# Designing a minibinder for a mycobacterial phosphopantetheinyl transferase

The target was a *Mycobacterium* protein of the 4'-phosphopantetheinyl transferase superfamily.

Target sequence: MVGRSGAVRSVGIDAEPHDVLPNGVLDAISLPAERAELSRSMPAGLHWDRILFCAKEATYKAWFPLTERWLGFEDAHITFDADASGMTGRFRSRILIDPSALSGPPLTTLSGRWSVERGLVLTAIVL

Starting binder: QRLDIEGLSFEEAIEAVLEAFRIDPGITEDEVIDIIRENKDDSIDTILARIKERMEESKDVDRVVIKLYLRFLRKVLEEFMRRR

Co-folded model of the target and the binder:
Amino acid sequence: MVGRSGAVRSVGIDAEPHDVLPNGVLDAISLPAERAELSRSMPAGLHWDRILFCAKEATYKAWFPLTERWLGFEDAHITFDADASGMTGRFRSRILIDPSALSGPPLTTLSGRWSVERGLVLTAIVL
Amino acid sequence: QRLDIEGLSFEEAIEAVLEAFRIDPGITEDEVIDIIRENKDDSIDTILARIKERMEESKDVDRVVIKLYLRFLRKVLEEFMRRR
Repeated sequence: MVGRSGAVRSVGIDAEPHDVLPNGVLDAISLPAERAELSRSMPAGLHWDRILFCAKEATYKAWFPLTERWLGFEDAHITFDADASGMTGRFRSRILIDPSALSGPPLTTLSGRWSVERGLVLTAIVL
Repeated sequence: QRLDIEGLSFEEAIEAVLEAFRIDPGITEDEVIDIIRENKDDSIDTILARIKERMEESKDVDRVVIKLYLRFLRKVLEEFMRRR
């Protein structure tokens, strides 16, 4: 898996089974505002708890090479949009701590895409 | 909510991670410490891969739980092995 040469600052990708999270995990990885927002912005029939986790992982993976600093689950507020299909869409990760990178512009918001297909959740951020 | 490891010893930080959630990690503190010590000359990525392999041997541990704990164990390793 390789980003395009000269056009890519960082990449974060994650894949998960499309299934509910084990008990306790959603509370460990989500903000109260994220939990309140899940049903309002997303189509019925999706496991938004797992999709949120997958997006949090993609965010960390894109973040860490550029900062070499910890990003806790509570340090990003993720919001989602769905495309007309209801099985793909976009997400934005609003960084809630110092967004400074080692070089280049700060990482105030990271944008990514999510998809659900054939029992898998995929999330990807390309900066 | 935030896991805070400032002021903790290495072993205290490992214990804090493994007890941070009310979710069985499928691995003991001693096992984690043994893996880290046995692989102390390897990269953090390699050490975490070894811990991941041990956790995957547990039949009761979901892959998400493994990813959750590995994220926090990386924090401990970064604080104590490469940046300190």

All structures and binding outcomes here are computational estimates, and none has been measured.

## The N-terminal loop and helix 4

The first mutant changed R to K at position 2, where the binder's arginine lay against target E74 and formed a salt bridge with D75. Consider the prediction for this substitution: it left binding about the same. Lysine kept the E74 contact but lost the bridge, which was probably dispensable.

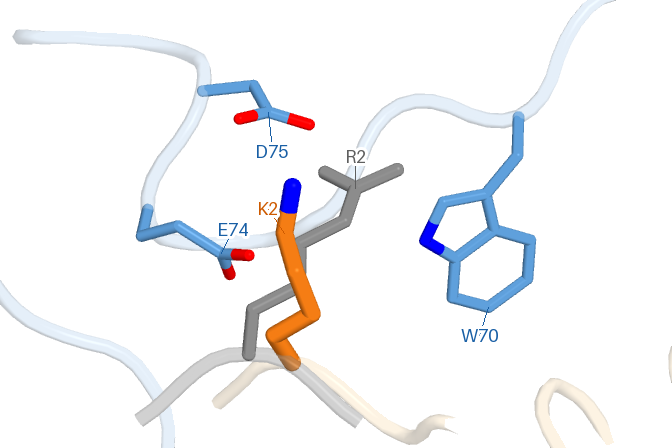
R to K at position 2 near target E74 and D75, with the old side chain gray, the new one orange and target residues blue. Here and below, any dashes link polar atoms that lie close in one sampled model; only those that persist from model to model count as bonds in the text.

Next came R to H at position 71, in helix 4. This arginine paired with target E57, hydrogen-bonded to the backbone of K56 and L71, and rested against Y60, W70 and F73. Basically, the substitution pushed predicted binding sharply downward. No reliable binding arrangement emerged. Short and mostly uncharged, histidine presumably could not replace arginine's reach and charge.

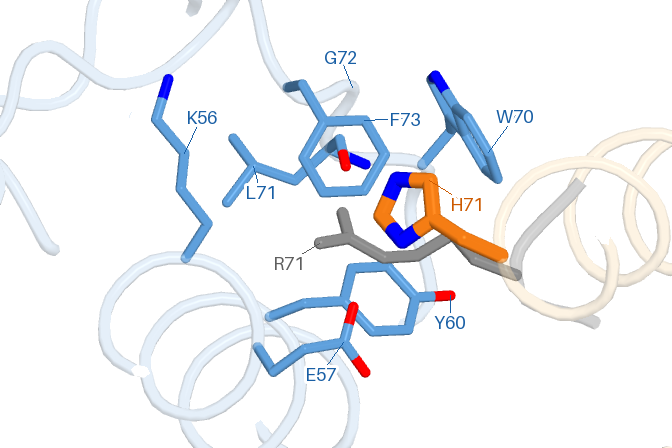
R to H at position 71, with target K56, E57, Y60, W70 and F73.

Another mutant combined R to L at position 71 with R to M at position 83, which had no consistent target contact. In comparison to the parent sequence, still the starting binder, it showed a large predicted loss of affinity. Its placement was again uncertain. Leucine cannot make arginine's polar bonds, a likely cause, though neither substitution was tested alone.

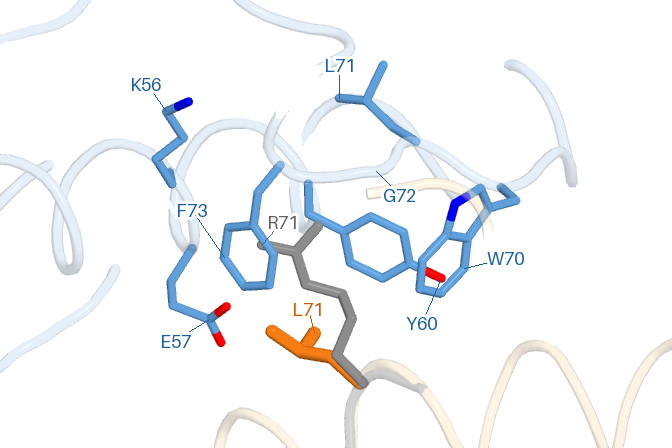
R to L at position 71, overlaid on the earlier pose near target E57, Y60, W70 and F73.

## Around target Y60 and V25

R to K at position 2 returned alongside R to E at position 74, where the binder's arginine leaned on target Y60. This pair was predicted to improve binding greatly, and became the parent sequence. Binder E74 hydrogen-bonded to Y60 and touched W70, while K2 only grazed the target. Binder R71 gained a backbone hydrogen bond to W70, though D62 lost its salt bridge to target R50. Since the lysine alone had been neutral, the glutamate probably drove the gain by accepting a hydrogen bond from the tyrosine.

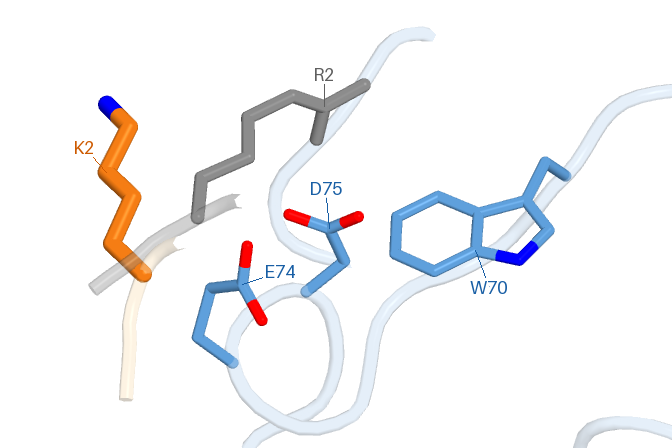
R to K at position 2, with target W70, E74 and D75.

E to N at position 74 then replaced that glutamate beside target Y60 and W70. The substitution sent predicted binding steeply down. Asparagine only brushed Y60, and binder R71 lost its backbone bond to W70. The shorter amide seemed poorly placed to hydrogen-bond with either ring.

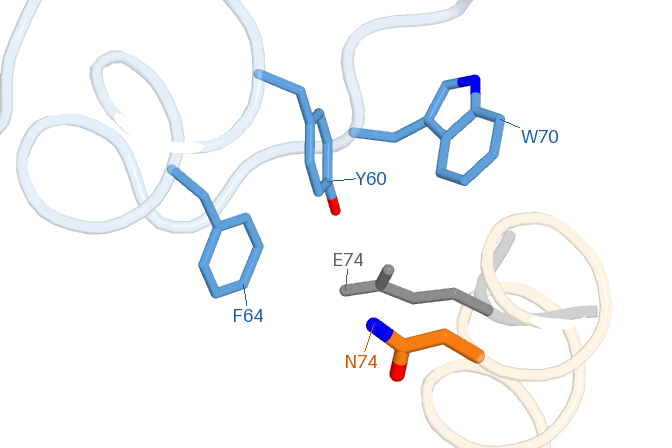
E to N at position 74, with target Y60, F64 and W70.

The next mutant paired I to D at position 23, a loop residue resting on target G24 and V25, with E to R at position 74, the partner of Y60. Relative to the parent sequence, its computed affinity was far lower. D23 hardly reached the target, and R74 touched Y60 without a hydrogen bond. Both that missing bond and a charge beside nonpolar V25 may have contributed.

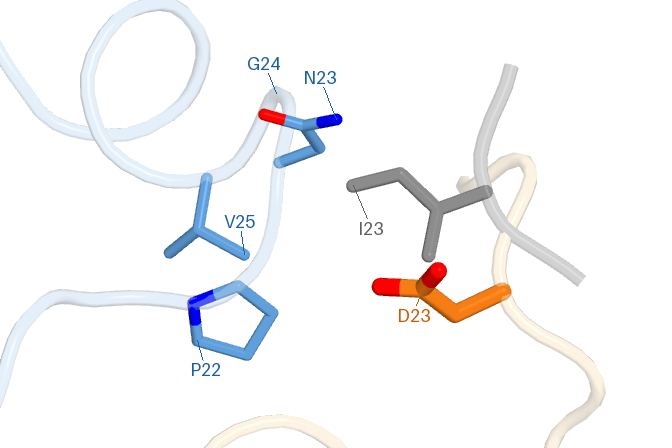
I to D at position 23, with target P22, N23, G24 and V25.

I to P at position 23 came with V to I at position 64, where the binder's valine sat against target L21, P22, V25 and F53. Together they were predicted to worsen binding considerably. P23 made only glancing contact, while I64 kept valine's neighbors and added R50. Proline may have distorted the loop, or isoleucine crowded the site.

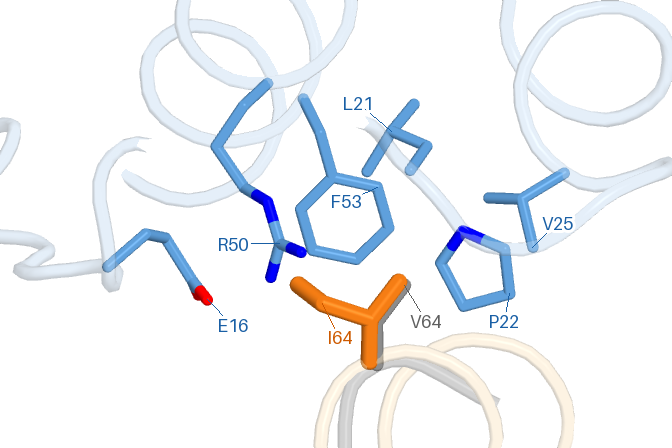
V to I at position 64, with target L21, P22, V25, R50 and F53.

V to A at position 64 trimmed the same side chain instead. Basically, this moved predicted binding upward, and the mutant became the parent sequence. Alanine touched only target F53, but binder D62 regained its bridge to R50, despite nearing the like-charged E16, and binder K67 recovered a hydrogen bond to the A15 backbone. The smaller residue may have let its polar neighbors settle better.

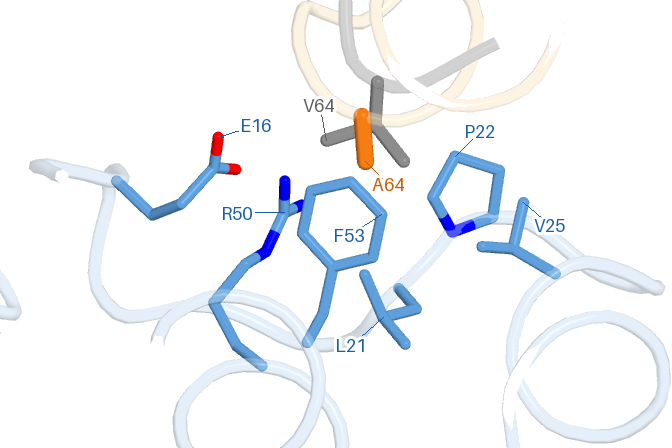
V to A at position 64, with target L21, P22, V25, R50 and F53.

## Target E57, F73 and their surroundings

R to H at position 71, the partner of target E57 and the nearby aromatic rings, reappeared with M to K at position 81, which had no regular target contact. Against the parent sequence, this mutant showed a large drop in predicted affinity. H71 kept the ring contacts and the bond to target L71, but lost the salt bridge and the backbone bond to W70. K81 stayed unengaged. Histidine alone had already been costly, making it the likely cause.

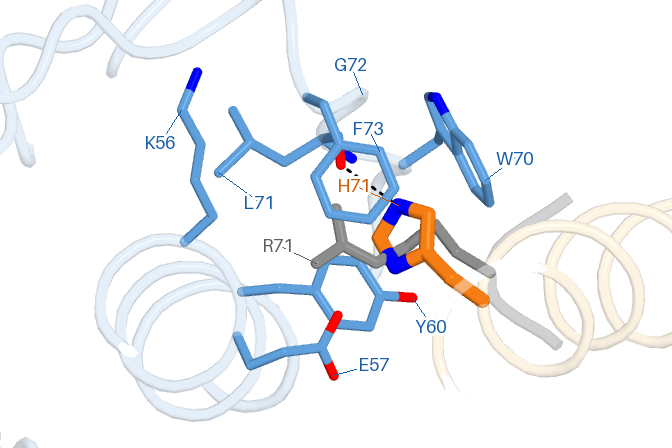
R to H at position 71, with target E57, Y60, W70, L71 and F73.

L to Y at position 68, where leucine nestled against target A28 and F73, was tried with R to K at position 71. Consider the modelled result: binding was much worse. The binder adopted a different pose, with Y68 against target S115, E117, L120 and L122, and K71 paired with E117. Tyrosine may have been too bulky for the original site, or lysine unable to reproduce arginine's hydrogen bonds.

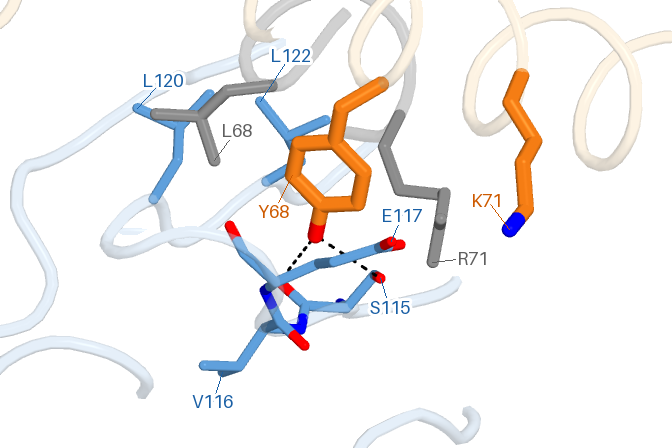
R to K at position 71 and L to Y at position 68, with the old binder overlaid on the new pose near target S115, E117, L120 and L122.

The following mutant changed D to N at position 62 and L to R at position 68. The aspartate had touched target P22 and bridged to R50, close to the acidic E16 and D19, while the leucine met A28 and F73. These substitutions drove predicted binding far downward, and no dependable pose was found. Losing the bridge and putting a charge on a hydrophobic patch were both plausible causes.

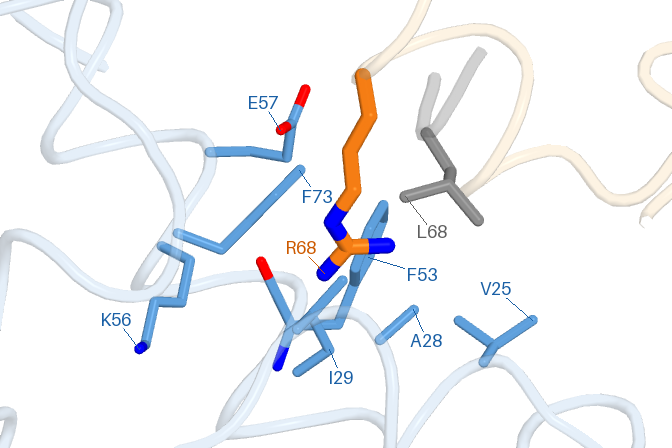
L to R at position 68, overlaid on the earlier pose near target A28, I29, F53 and F73.

K to P at position 2 altered the loop residue lying against target E74. Compared with the parent sequence, the mutant showed essentially no change in predicted affinity. Proline kept that contact, suggesting that a positive charge was unnecessary here.

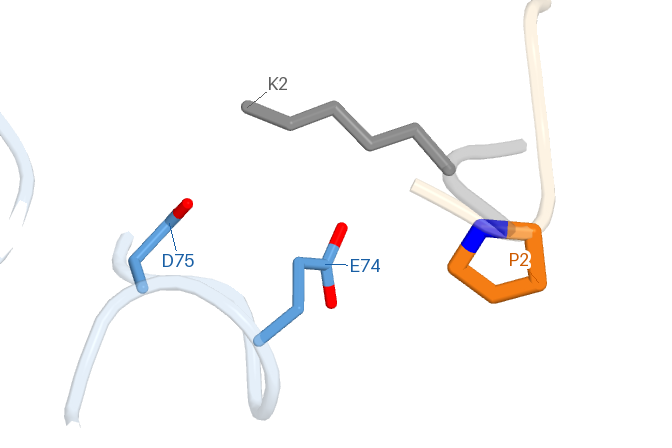
K to P at position 2, with target E74 and D75.

L to A at position 68 and R to N at position 71 shortened both residues that rested on target F73. The combination was expected to weaken binding severely. The binder could not be placed with confidence, perhaps because hydrophobic contact and the bridge to target E57 were removed together.

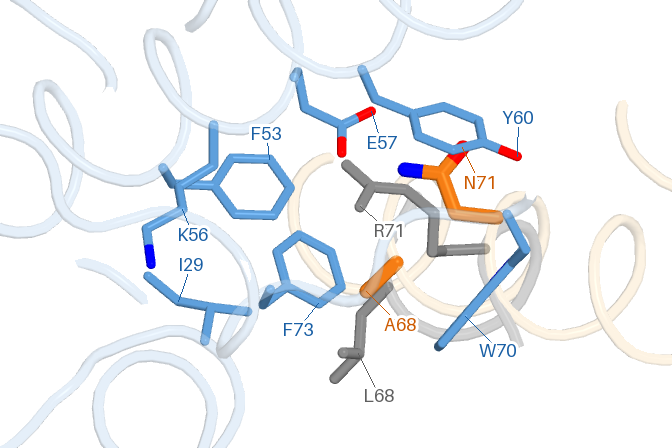
R to N at position 71 and L to A at position 68, overlaid on the earlier pose near target F53, E57, Y60 and F73.

## Polar contacts along helix 4

E to N at position 74, the hydrogen-bond partner of target Y60, was then combined with R to E at position 83, which had no lasting contact. Basically, the pair pulled predicted binding a long way down. N74 again only skimmed Y60, and E83 stayed unengaged. The earlier single mutant pointed to asparagine as the likely cause.

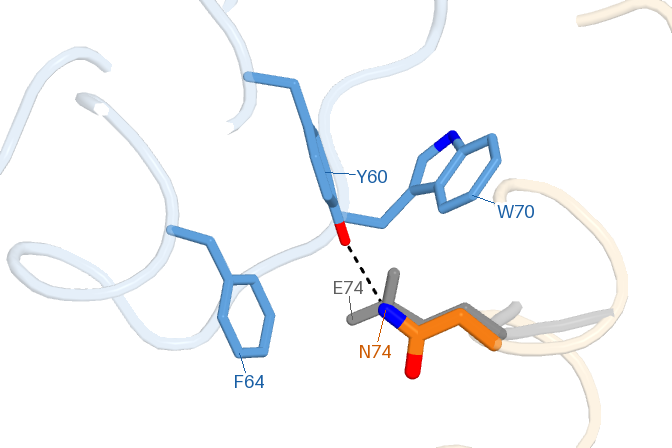
E to N at position 74, with target Y60, F64 and W70.

K to M at position 67 replaced a lysine that bridged target D14 and E16, bonded to the A15 backbone and touched F53 and E57. In comparison to the parent sequence, computed affinity fell dramatically. The pose shifted, and methionine held no consistent contact. As the two side chains are similar in size, this acidic patch probably needed the charged amine.

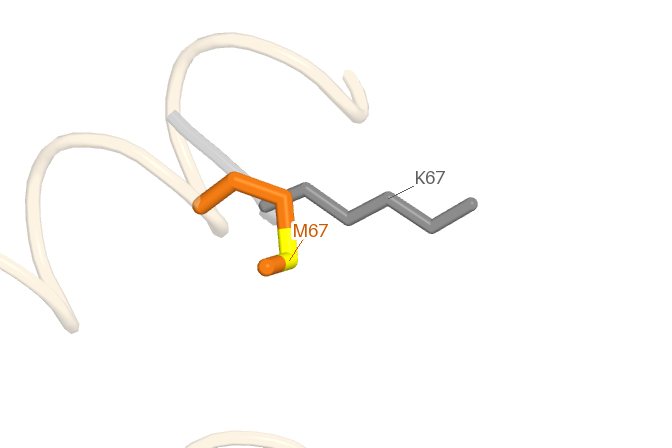
K to M at position 67, with the old binder overlaid on the new pose and no target residue close enough to draw.

R to F at position 71, amid target E57, Y60, W70 and F73, came with R to D at position 83, which lacked a steady partner. This mutant was predicted to bind far less well. F71 touched the rings and G72 but made none of arginine's polar bonds, and D83 found no partner. Binder K67 and E74 also lost hydrogen bonds. Aromatic contact was apparently insufficient, although the substitutions were not separated.

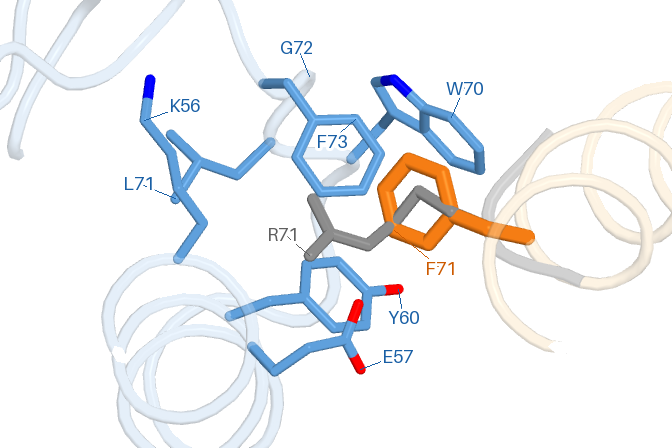
R to F at position 71, with target E57, Y60, W70, G72 and F73.

## Target F64, W70 and E68

F to L at position 10, a helix 1 residue without stable target contact, was paired with E to L at position 78, which only grazed target F64. The pair raised predicted binding and was carried into the parent sequence. L78 settled against F64 and W70, while L10 remained outside the interface. A nonpolar side chain plausibly suited those rings, but an indirect contribution from position 10 could not be excluded.

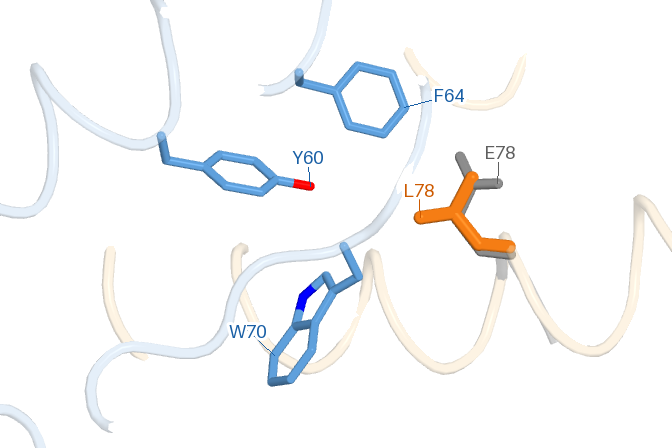
E to L at position 78, with target Y60, F64 and W70.

E to S at position 74 again replaced the glutamate bonded to target Y60. Next to the parent sequence, this mutant had about the same predicted affinity and was not kept. Serine hydrogen-bonded to W70 instead, while binder R63 lost a bond to the A15 backbone. Unlike asparagine or arginine, serine found an alternative hydrogen bond, which may have compensated. The new L78 nearby may also have helped.

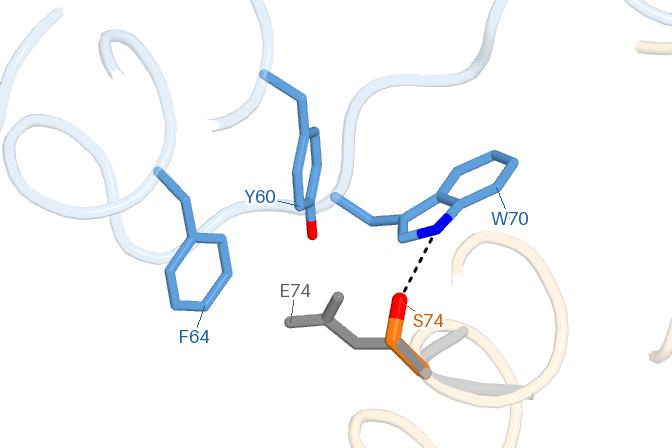
E to S at position 74, with target Y60, F64 and W70.

R to D at position 82 changed an arginine that lay against target E68 and bonded to its backbone. Consider the computed outcome: binding hardly changed, so the parent sequence stayed. Aspartate made no regular contact, suggesting that this peripheral interaction contributed little.

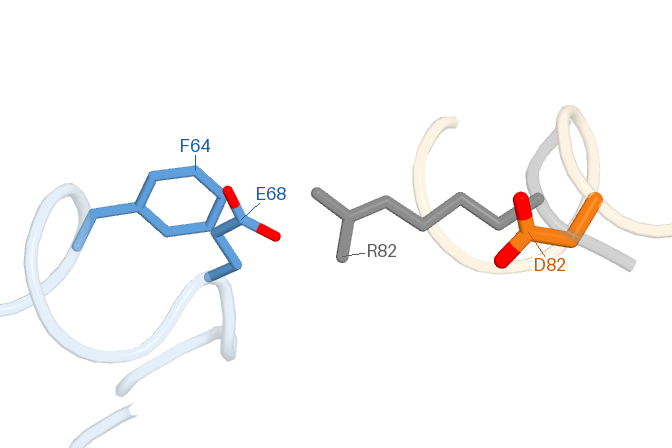
R to D at position 82, with target F64 and E68.

## What this target wants from a binder

The best design carried five substitutions: R to K at position 2, F to L at 10, V to A at 64, R to E at 74 and E to L at 78. Its modelled interface was confident, and it was predicted to bind far better than the starting binder.

Final binder: QKLDIEGLSLEEAIEAVLEAFRIDPGITEDEVIDIIRENKDDSIDTILARIKERMEESKDVDRAVIKLYLRFLEKVLLEFMRRR

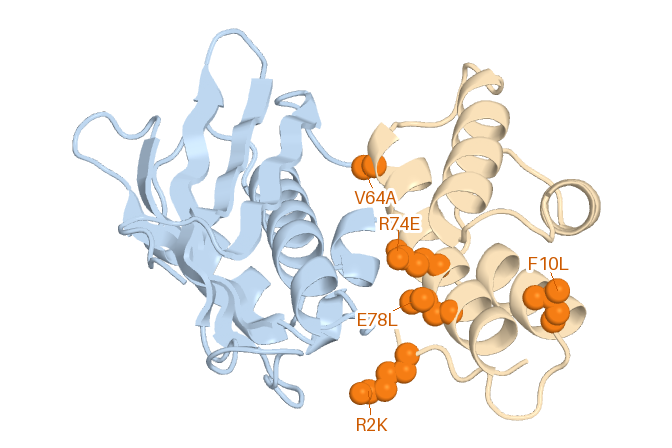
The final complex, with the target pale blue, the binder pale orange and side chains that differ from the start as orange spheres.

The predictions favored an interface carried by helix 4, with lysine at position 67 facing target D14 and E16, and arginine at position 71 reaching E57 among Y60, W70 and F73. Every mutant that replaced either fared much worse, even when aromatic contacts survived.

Around those anchors, they favored a small alanine at position 64 against target F53 and a hydrogen-bonding residue at position 74: glutamate for Y60 or, in the final background, serine for W70. Asparagine and arginine there were best avoided. Leucine at position 78 appeared to suit target F64 and W70, though it was only tested with another substitution.

With similar caution, the predictions supported keeping binder I23 and L68 on their nonpolar patches and D62 beside target R50. Positions 2 and 82 tolerated the substitutions tried and seemed to ask little of their side chains.